Substitutions in a minibinder against a DUF4288 protein

The target is a DUF4288 domain-containing protein from Bacillales.

Target sequence: MFALKLLFASTVNGTCMIFEERIIMVQASNPKQAEQMVKLYFVADSYENANGEQNIVTLEAVLDCFEVVDQLPAMHLVEVYSRYLIYDEPTTVEQVIKYYKLNA

Starting binder: GEVDIRIPIMYEKDGKEYPYGTIPYYPGGVNLLVRILEMTLKEEDFPVTIEIVVKGEPDEEELEELEEIEEAIEEVLEKLEERRQ

Computed backbone of the complex, before any changes:
């Protein structure tokens, strides 16, 4: 079983200012399979927010992957951590990764 | 019983507390919890506060696990605080 650290971006009317760092559990044979599974599962999701604005949430990066060998119940595509990273101006995925040291 | 355990993380900036992140805790996951904390908490973001929020009525086994969770969180925070010096 693998835990993947993922970065999602929320684009509102073409402007990206909200990001989400998540750790998701994946039942896979190896890290490459786990990454492929999350990329297929987390397709772009579009919805209208409370202000009537079009919001599109996309998986932008697979930041880390580690094997979980602990005696746990089977968990597939289960969230085990989440954090919002919110800016007051348009920001890129590369800037978010750098500022929060997400690849460390 | 059937309990829901969540572990919200808060940080302090300019005397105010803000949400940092949250962990939905799954039974038997103390080592996973420790690993998540070590992977996500950054020294520059301290001080942080970690709470354990329980919904439902825990049985005796669940209460023992809650004590283990509290001890593990305290150990991780002490380890990370020592690095900040």
């Amino acid at each position: 079983m693998f835990a993947l650290k993922l970065l999602f971006a929320s684009t509102v009317n073409g402007t990206c200012m909200i990001f989400e760092e998540r750790i998701i559990m994946v039942q896979a044979s190896n890290p490459k399979q786990a990454e492929q599974m999350v990329k297929l599962y987390f397709v772009a999701d579009s919805y209208e927010n409370a202000n009537g604005e079009q919001n599109i949430v996309t998986l932008e990066a697979v930041l880390d992957c580690f094997e979980v060998v602990d005696q746990l119940p089977a968990m597939h595509l289960v969230e085990v951590y989440s954090r919002y990273l919110i800016y007051d101006e348009p920001t890129t995925v590369e800037q978010v990764i750098k500022y929060y040291k997400l690849n460390a | 019983g059937e309990v829901d355990i969540r572990i919200p993380i808060m940080y302090e900036k300019d005397g105010k507390e803000y949400p940092y992140g949250t962990i939905p805790y799954y039974p038997g996951g103390v080592n996973l919890l420790v690993r998540i904390l070590e992977m996500t908490l950054k020294e520059e973001d301290f001080p942080v506060t970690i709470e354990i929020v329980v919904k439902g009525e825990p049985d005796e086994e669940e209460l023992e696990e809650l004590e283990e969770i509290e001890e593990a969180i305290e150990e991780v925070l002490e380890k990370l605080e020592e690095r900040r010096q």

All structures here are predicted, and every effect on binding is computed from them rather than measured.

1. L32F with T40R is strongly disfavored by the calculation. In the binder's first helix, Phe32 keeps the leucine's contacts with target Met25, Phe66 and Asp70 and reaches Val68 and Leu72. Arg40 hydrogen-bonds to target Tyr81 but sits near the like-charged Arg83. Binder Thr22 loses its backbone pairing with target Ser82, so the bulkier residues may displace the binder's second strand. The starting design remains the template.

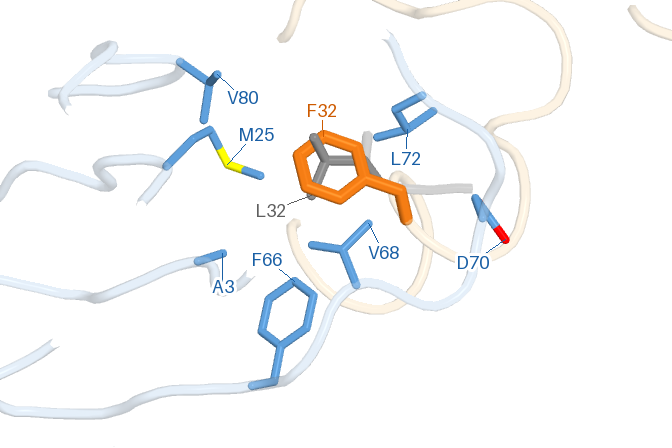
L32F among target Met25, Phe66, Val68, Asp70 and Leu72, with the old side chain gray, the new one orange and target residues blue. These views use one predicted model apiece and draw its polar contacts as dashes; some don't hold up in repeat predictions, and the text doesn't count them.

2. The calculation disfavors R35I with D45Y. Ile35, in the first helix, lies against target Phe66 as the arginine did and adds Val68, while loop position 45 stays peripheral. The extra packing apparently fails to offset losses elsewhere: binder Thr22, Pro24 and Tyr26 let go of target Ser82, Val80 and Val78, respectively.

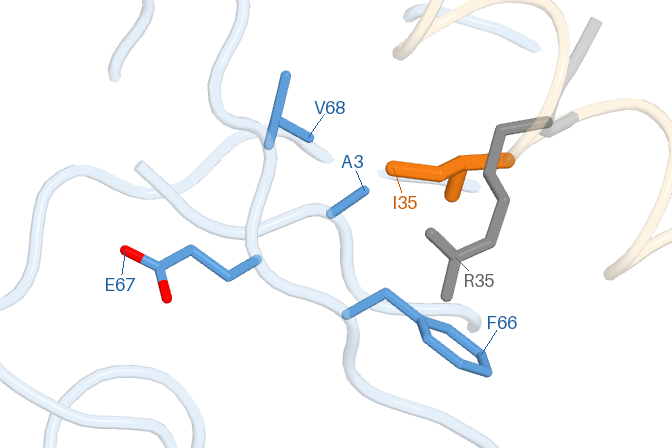
R35I beside target Phe66 and Val68.

3. Y20K with K42L is disfavored. On the second strand, Lys20 replaces the tyrosine's hydrogen bonds to target Arg83 with a likely repulsion. Loop residue Leu42 removes a positive charge near target Lys5 and packs against Tyr99, Tyr100 and Asn103. That looks useful, but the Ser82 pairing goes, as does the salt bridge from binder Glu44 to target Lys101.

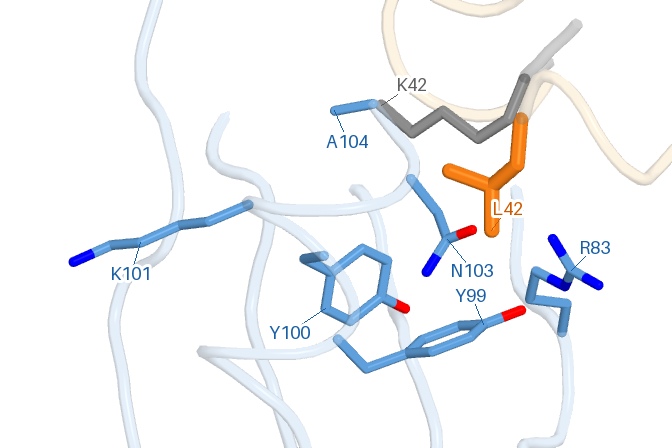
K42L with target Tyr99, Tyr100 and Asn103.

4. P24L with G29L is neither favored nor disfavored, and the template stays. Unlike proline, Leu24 has an amide hydrogen, and it adds a backbone hydrogen bond to the existing contact with target Val80. Loop residue Leu29 finds target Pro73 and Met75. These gains may be cancelled as binder Ile23 leaves target Tyr81 and binder Leu32 leaves target Phe66.

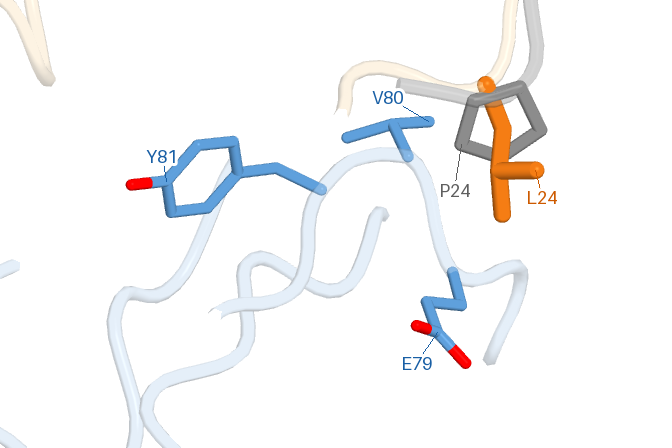
P24L alongside target Glu79, Val80 and Tyr81.

5. G28L with I36L is heavily disfavored, yielding no reliable model of the complex. Loop residue Gly28 only grazes target Leu72, whereas helix residue Ile36 nestles against target Ile23, Val80 and Tyr81. Leucine might fit that patch poorly, or the loop might need glycine's flexibility.

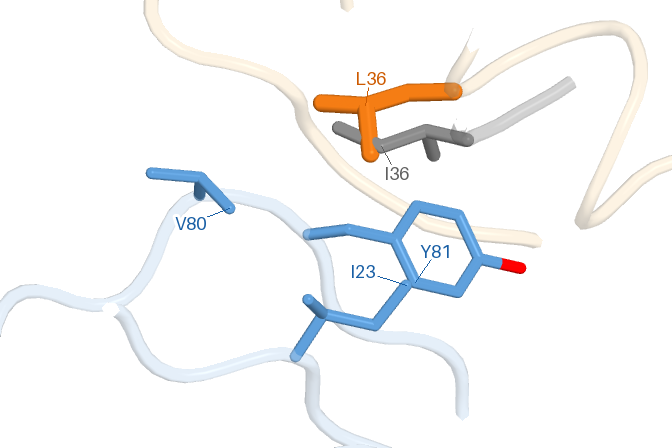
I36L facing target Ile23, Val80 and Tyr81.

6. The pair I9V and P27N is disfavored by the calculation. Ile9, on the first strand, only brushes target Tyr81, and valine makes no consistent contact. Loop position 27 stays marginal, near target Leu72. These local changes do not explain the result, although the design also loses its links to target Ser82, Val78 and Lys101.

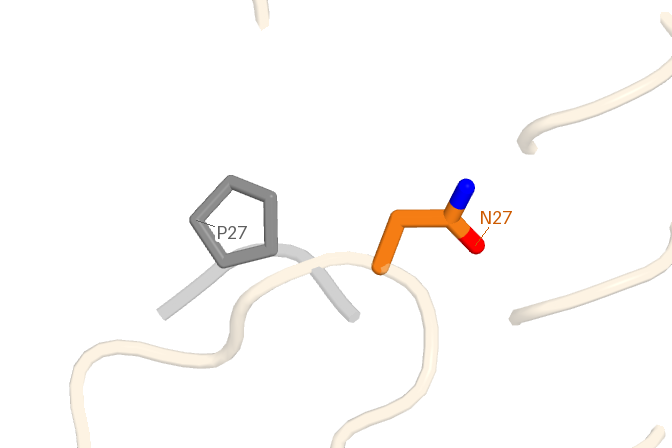
P27N, with no target residue near enough to draw.

7. G28Y with N31S is strongly disfavored. Tyr28 reaches from the loop to target Pro73, and Ser31, early in the helix, hydrogen-bonds to target Asp70, where the original residues contribute little. However, binder Ile23 and Leu32 come off target Tyr81 and Phe66. Design 4 tolerates the same losses, so they cannot be the whole explanation; replacing Gly28 may strain the loop.

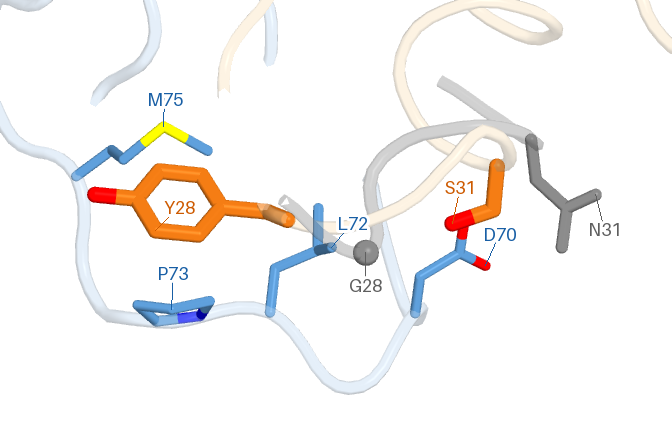
G28Y and N31S near target Asp70, Leu72, Pro73 and Met75.

8. The calculation disfavors Y26F with I36V. Loop residue Phe26 retains the tyrosine's packing against target Met75, Val78 and Val80. The shorter Val36 still meets target Ile23 and Tyr81 but no longer Val80, and binder Leu32 loses target Phe66. Looser hydrophobic packing is a plausible cause, though the missing hydroxyl could also matter.

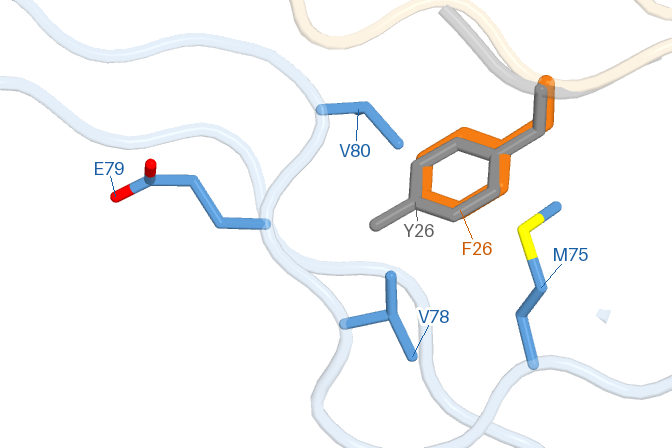
Y26F against target Met75, Val78 and Val80.

9. G21A with R35K leaves the prediction essentially unchanged and is not carried forward. Ala21, on the second strand, turns a glancing contact with target Tyr81 into packing, although the neighboring Ser82 pairing disappears. Lys35 rests on target Phe66, presumably standing in for arginine as another long, positive side chain.

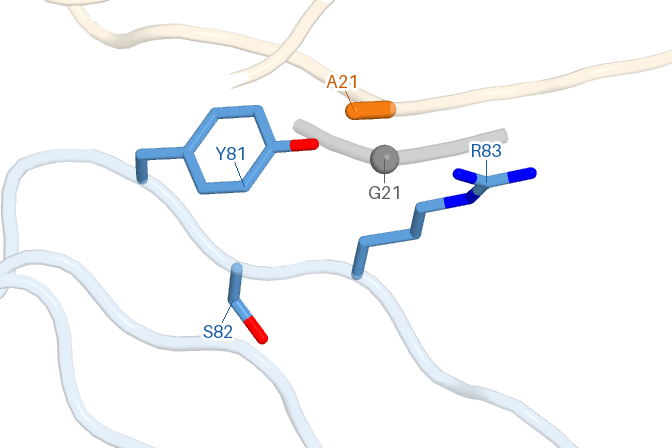
G21A next to target Tyr81, Ser82 and Arg83.

10. I23W with T40F is sharply disfavored, and no dependable complex emerges. In the template, binder Ile23 on the strand and Thr40 on the helix both press against target Tyr81. Placing large aromatic rings at both positions probably overfills that space.

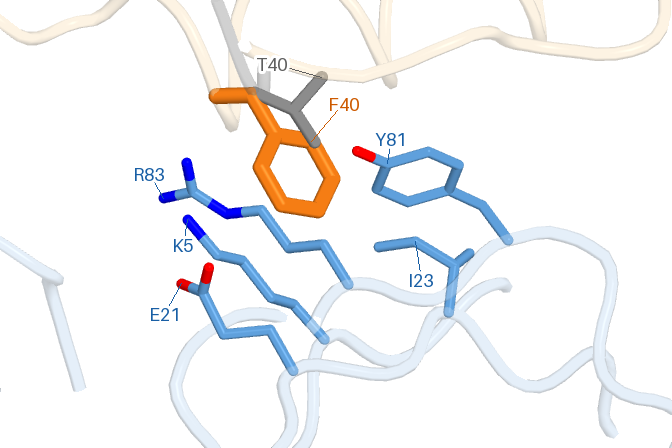
T40F amid target Lys5, Glu21, Ile23, Tyr81 and Arg83.

11. V30I with E68A is favored by the calculation and becomes the template. Val30, at the start of the first helix, has no persistent target contact, whereas Ile30 makes a backbone hydrogen bond to target Asp70. Binder Asn31 now packs against that aspartate, and binder Leu32 reaches target Val80. The first helix may be better seated, but an indirect effect of Ala68, in the second helix and clear of the target, cannot be excluded.

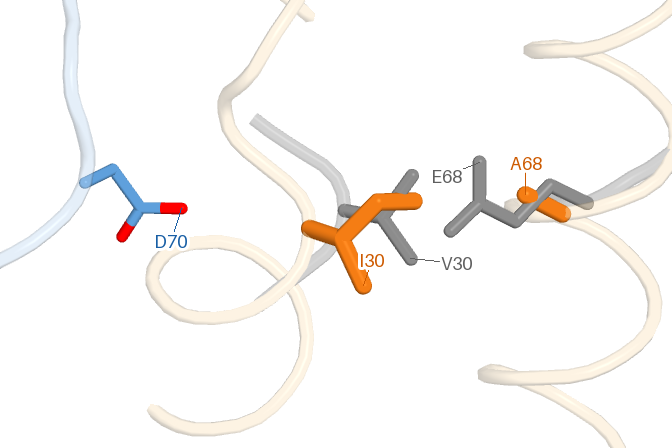
V30I and E68A, shown with target Asp70.

12. Against this new template, P27D with R35L is strongly disfavored. Asp27 remains at the fringe, near target Pro73, while Leu35 trades target Phe66 for Val68. Binder Ile30 and Asn31 both release target Asp70, suggesting that the helix shifts away from its anchor.

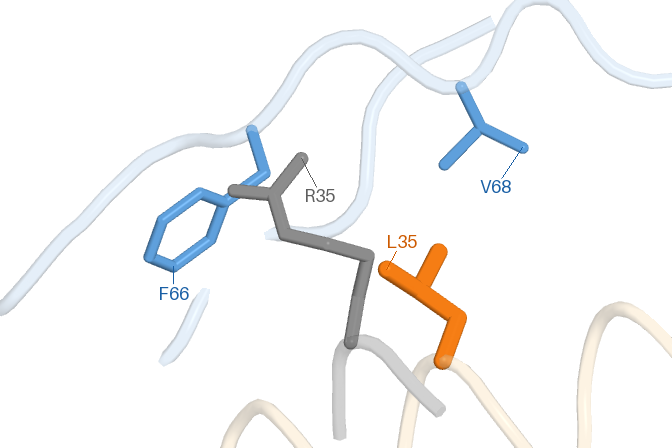
R35L with target Phe66 and Val68.

13. The calculation weighs heavily against R35E with E44M. Glu35 still lies on target Phe66, but brings negative charge to a region that includes target Asp64 and Asp70, which may be unwelcome. In the loop, Met44 gives up the glutamate's packing and salt bridge with target Lys101. Backbone hydrogen bonds from binder Tyr20, Ile30 and Met39 also disappear.

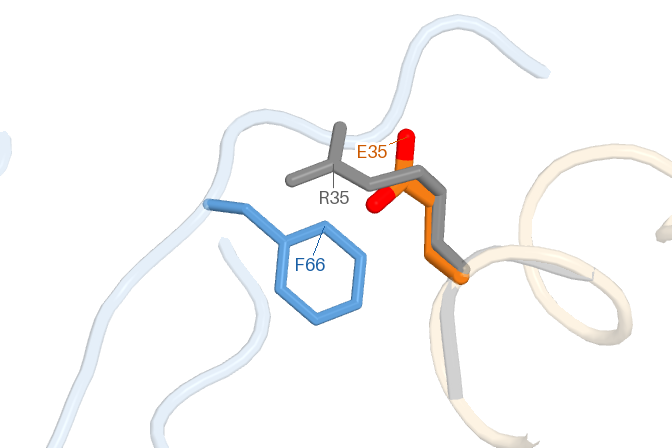
R35E beside target Phe66.

14. G21H with E44Q is strongly disfavored. His21 hydrogen-bonds to target Tyr81 and packs against it and Arg83, but binder Tyr20 loses its packing and backbone bond with Arg83, and the Ser82 pairing breaks. Histidine may wedge the strands apart more than alanine does. Neutral Gln44 also forfeits the salt bridge to target Lys101.

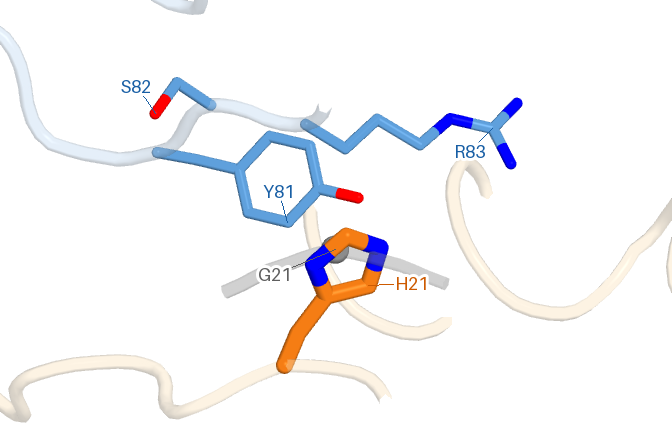
G21H alongside target Tyr81, Ser82 and Arg83.

15. R35L with K42I is severely disfavored, with no trustworthy placement of the binder. In the template, Arg35 covers target Phe66, and Lys42, despite lying near target Lys5, hydrogen-bonds to the backbone of target Lys101. An isoleucine side chain cannot make that bond. Leu35 also occurs in design 12, which makes it a suspect, though it is never tested alone.

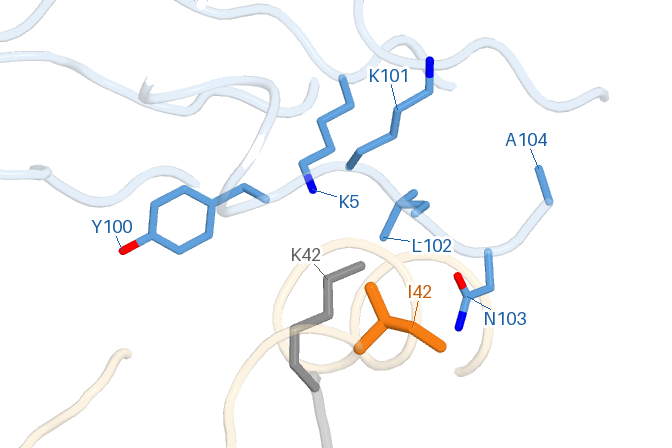
K42I near target Lys5, Tyr100, Lys101 and Asn103.

16. The calculation favors T22I with P24K, and both substitutions are kept. Ile22, β-branched like threonine, preserves the backbone pairing with target Ser82. Lys24 still packs against target Val80 and adds a backbone hydrogen bond to it, as Leu24 does in design 4. Here binder Ile23 and Leu32 also hold on to target Tyr81 and Phe66, so the longer strand pairing may pay off. At target Asp70, binder Asn31 gains a hydrogen bond while Ile30 loses its own.

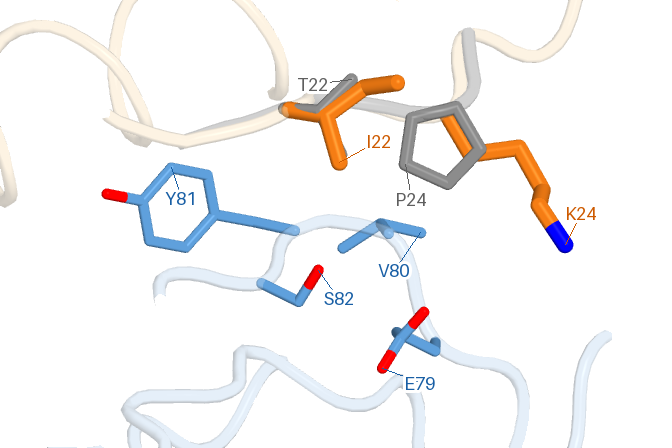
T22I and P24K along target Glu79, Val80, Tyr81 and Ser82.

Design 16 is the best overall. It carries T22I, P24K, V30I and E68A, has a confidently predicted interface, and is strongly favored over the starting binder.

Final binder: GEVDIRIPIMYEKDGKEYPYGIIKYYPGGINLLVRILEMTLKEEDFPVTIEIVVKGEPDEEELEELEAIEEAIEEVLEKLEERRQ

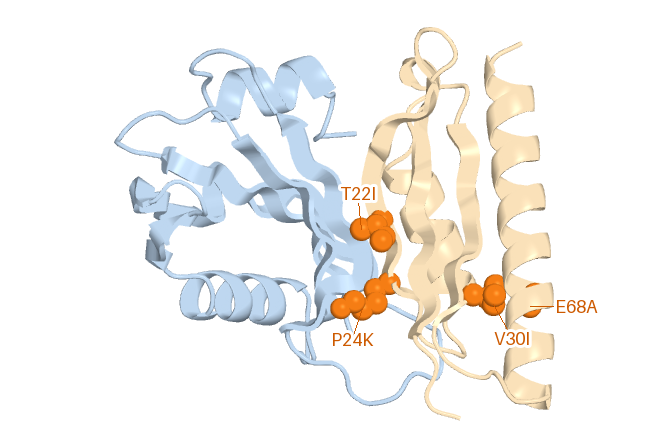
The final complex, with the target pale blue, the binder pale orange and side chains that differ from the start as orange spheres.

The predictions favor a binder that pairs a strand with target Val80 and Ser82, using a β-branched residue at binder position 22 and a free backbone amide at 24. Binder Tyr20 holds target Arg83, and Tyr26 covers target Met75, Val78 and Val80. Around target Tyr81, the preference appears to be for a tiny residue at binder position 21, isoleucines at 23 and 36, and a compact residue at 40.

Along the helix, the favored designs place binder Asn31 against target Asp70, and Leu32, Met39 and a long, positive side chain at 35 against target Phe66. They also retain Gly28 and Glu44, the partner of target Lys101. Since substitutions always come in pairs, these individual preferences are inferences. The predictions argue against crowding target Tyr81, adding positive charge near target Arg83, putting branched hydrophobic or acidic residues at binder position 35, and gaining peripheral contacts at the expense of the strand pairing.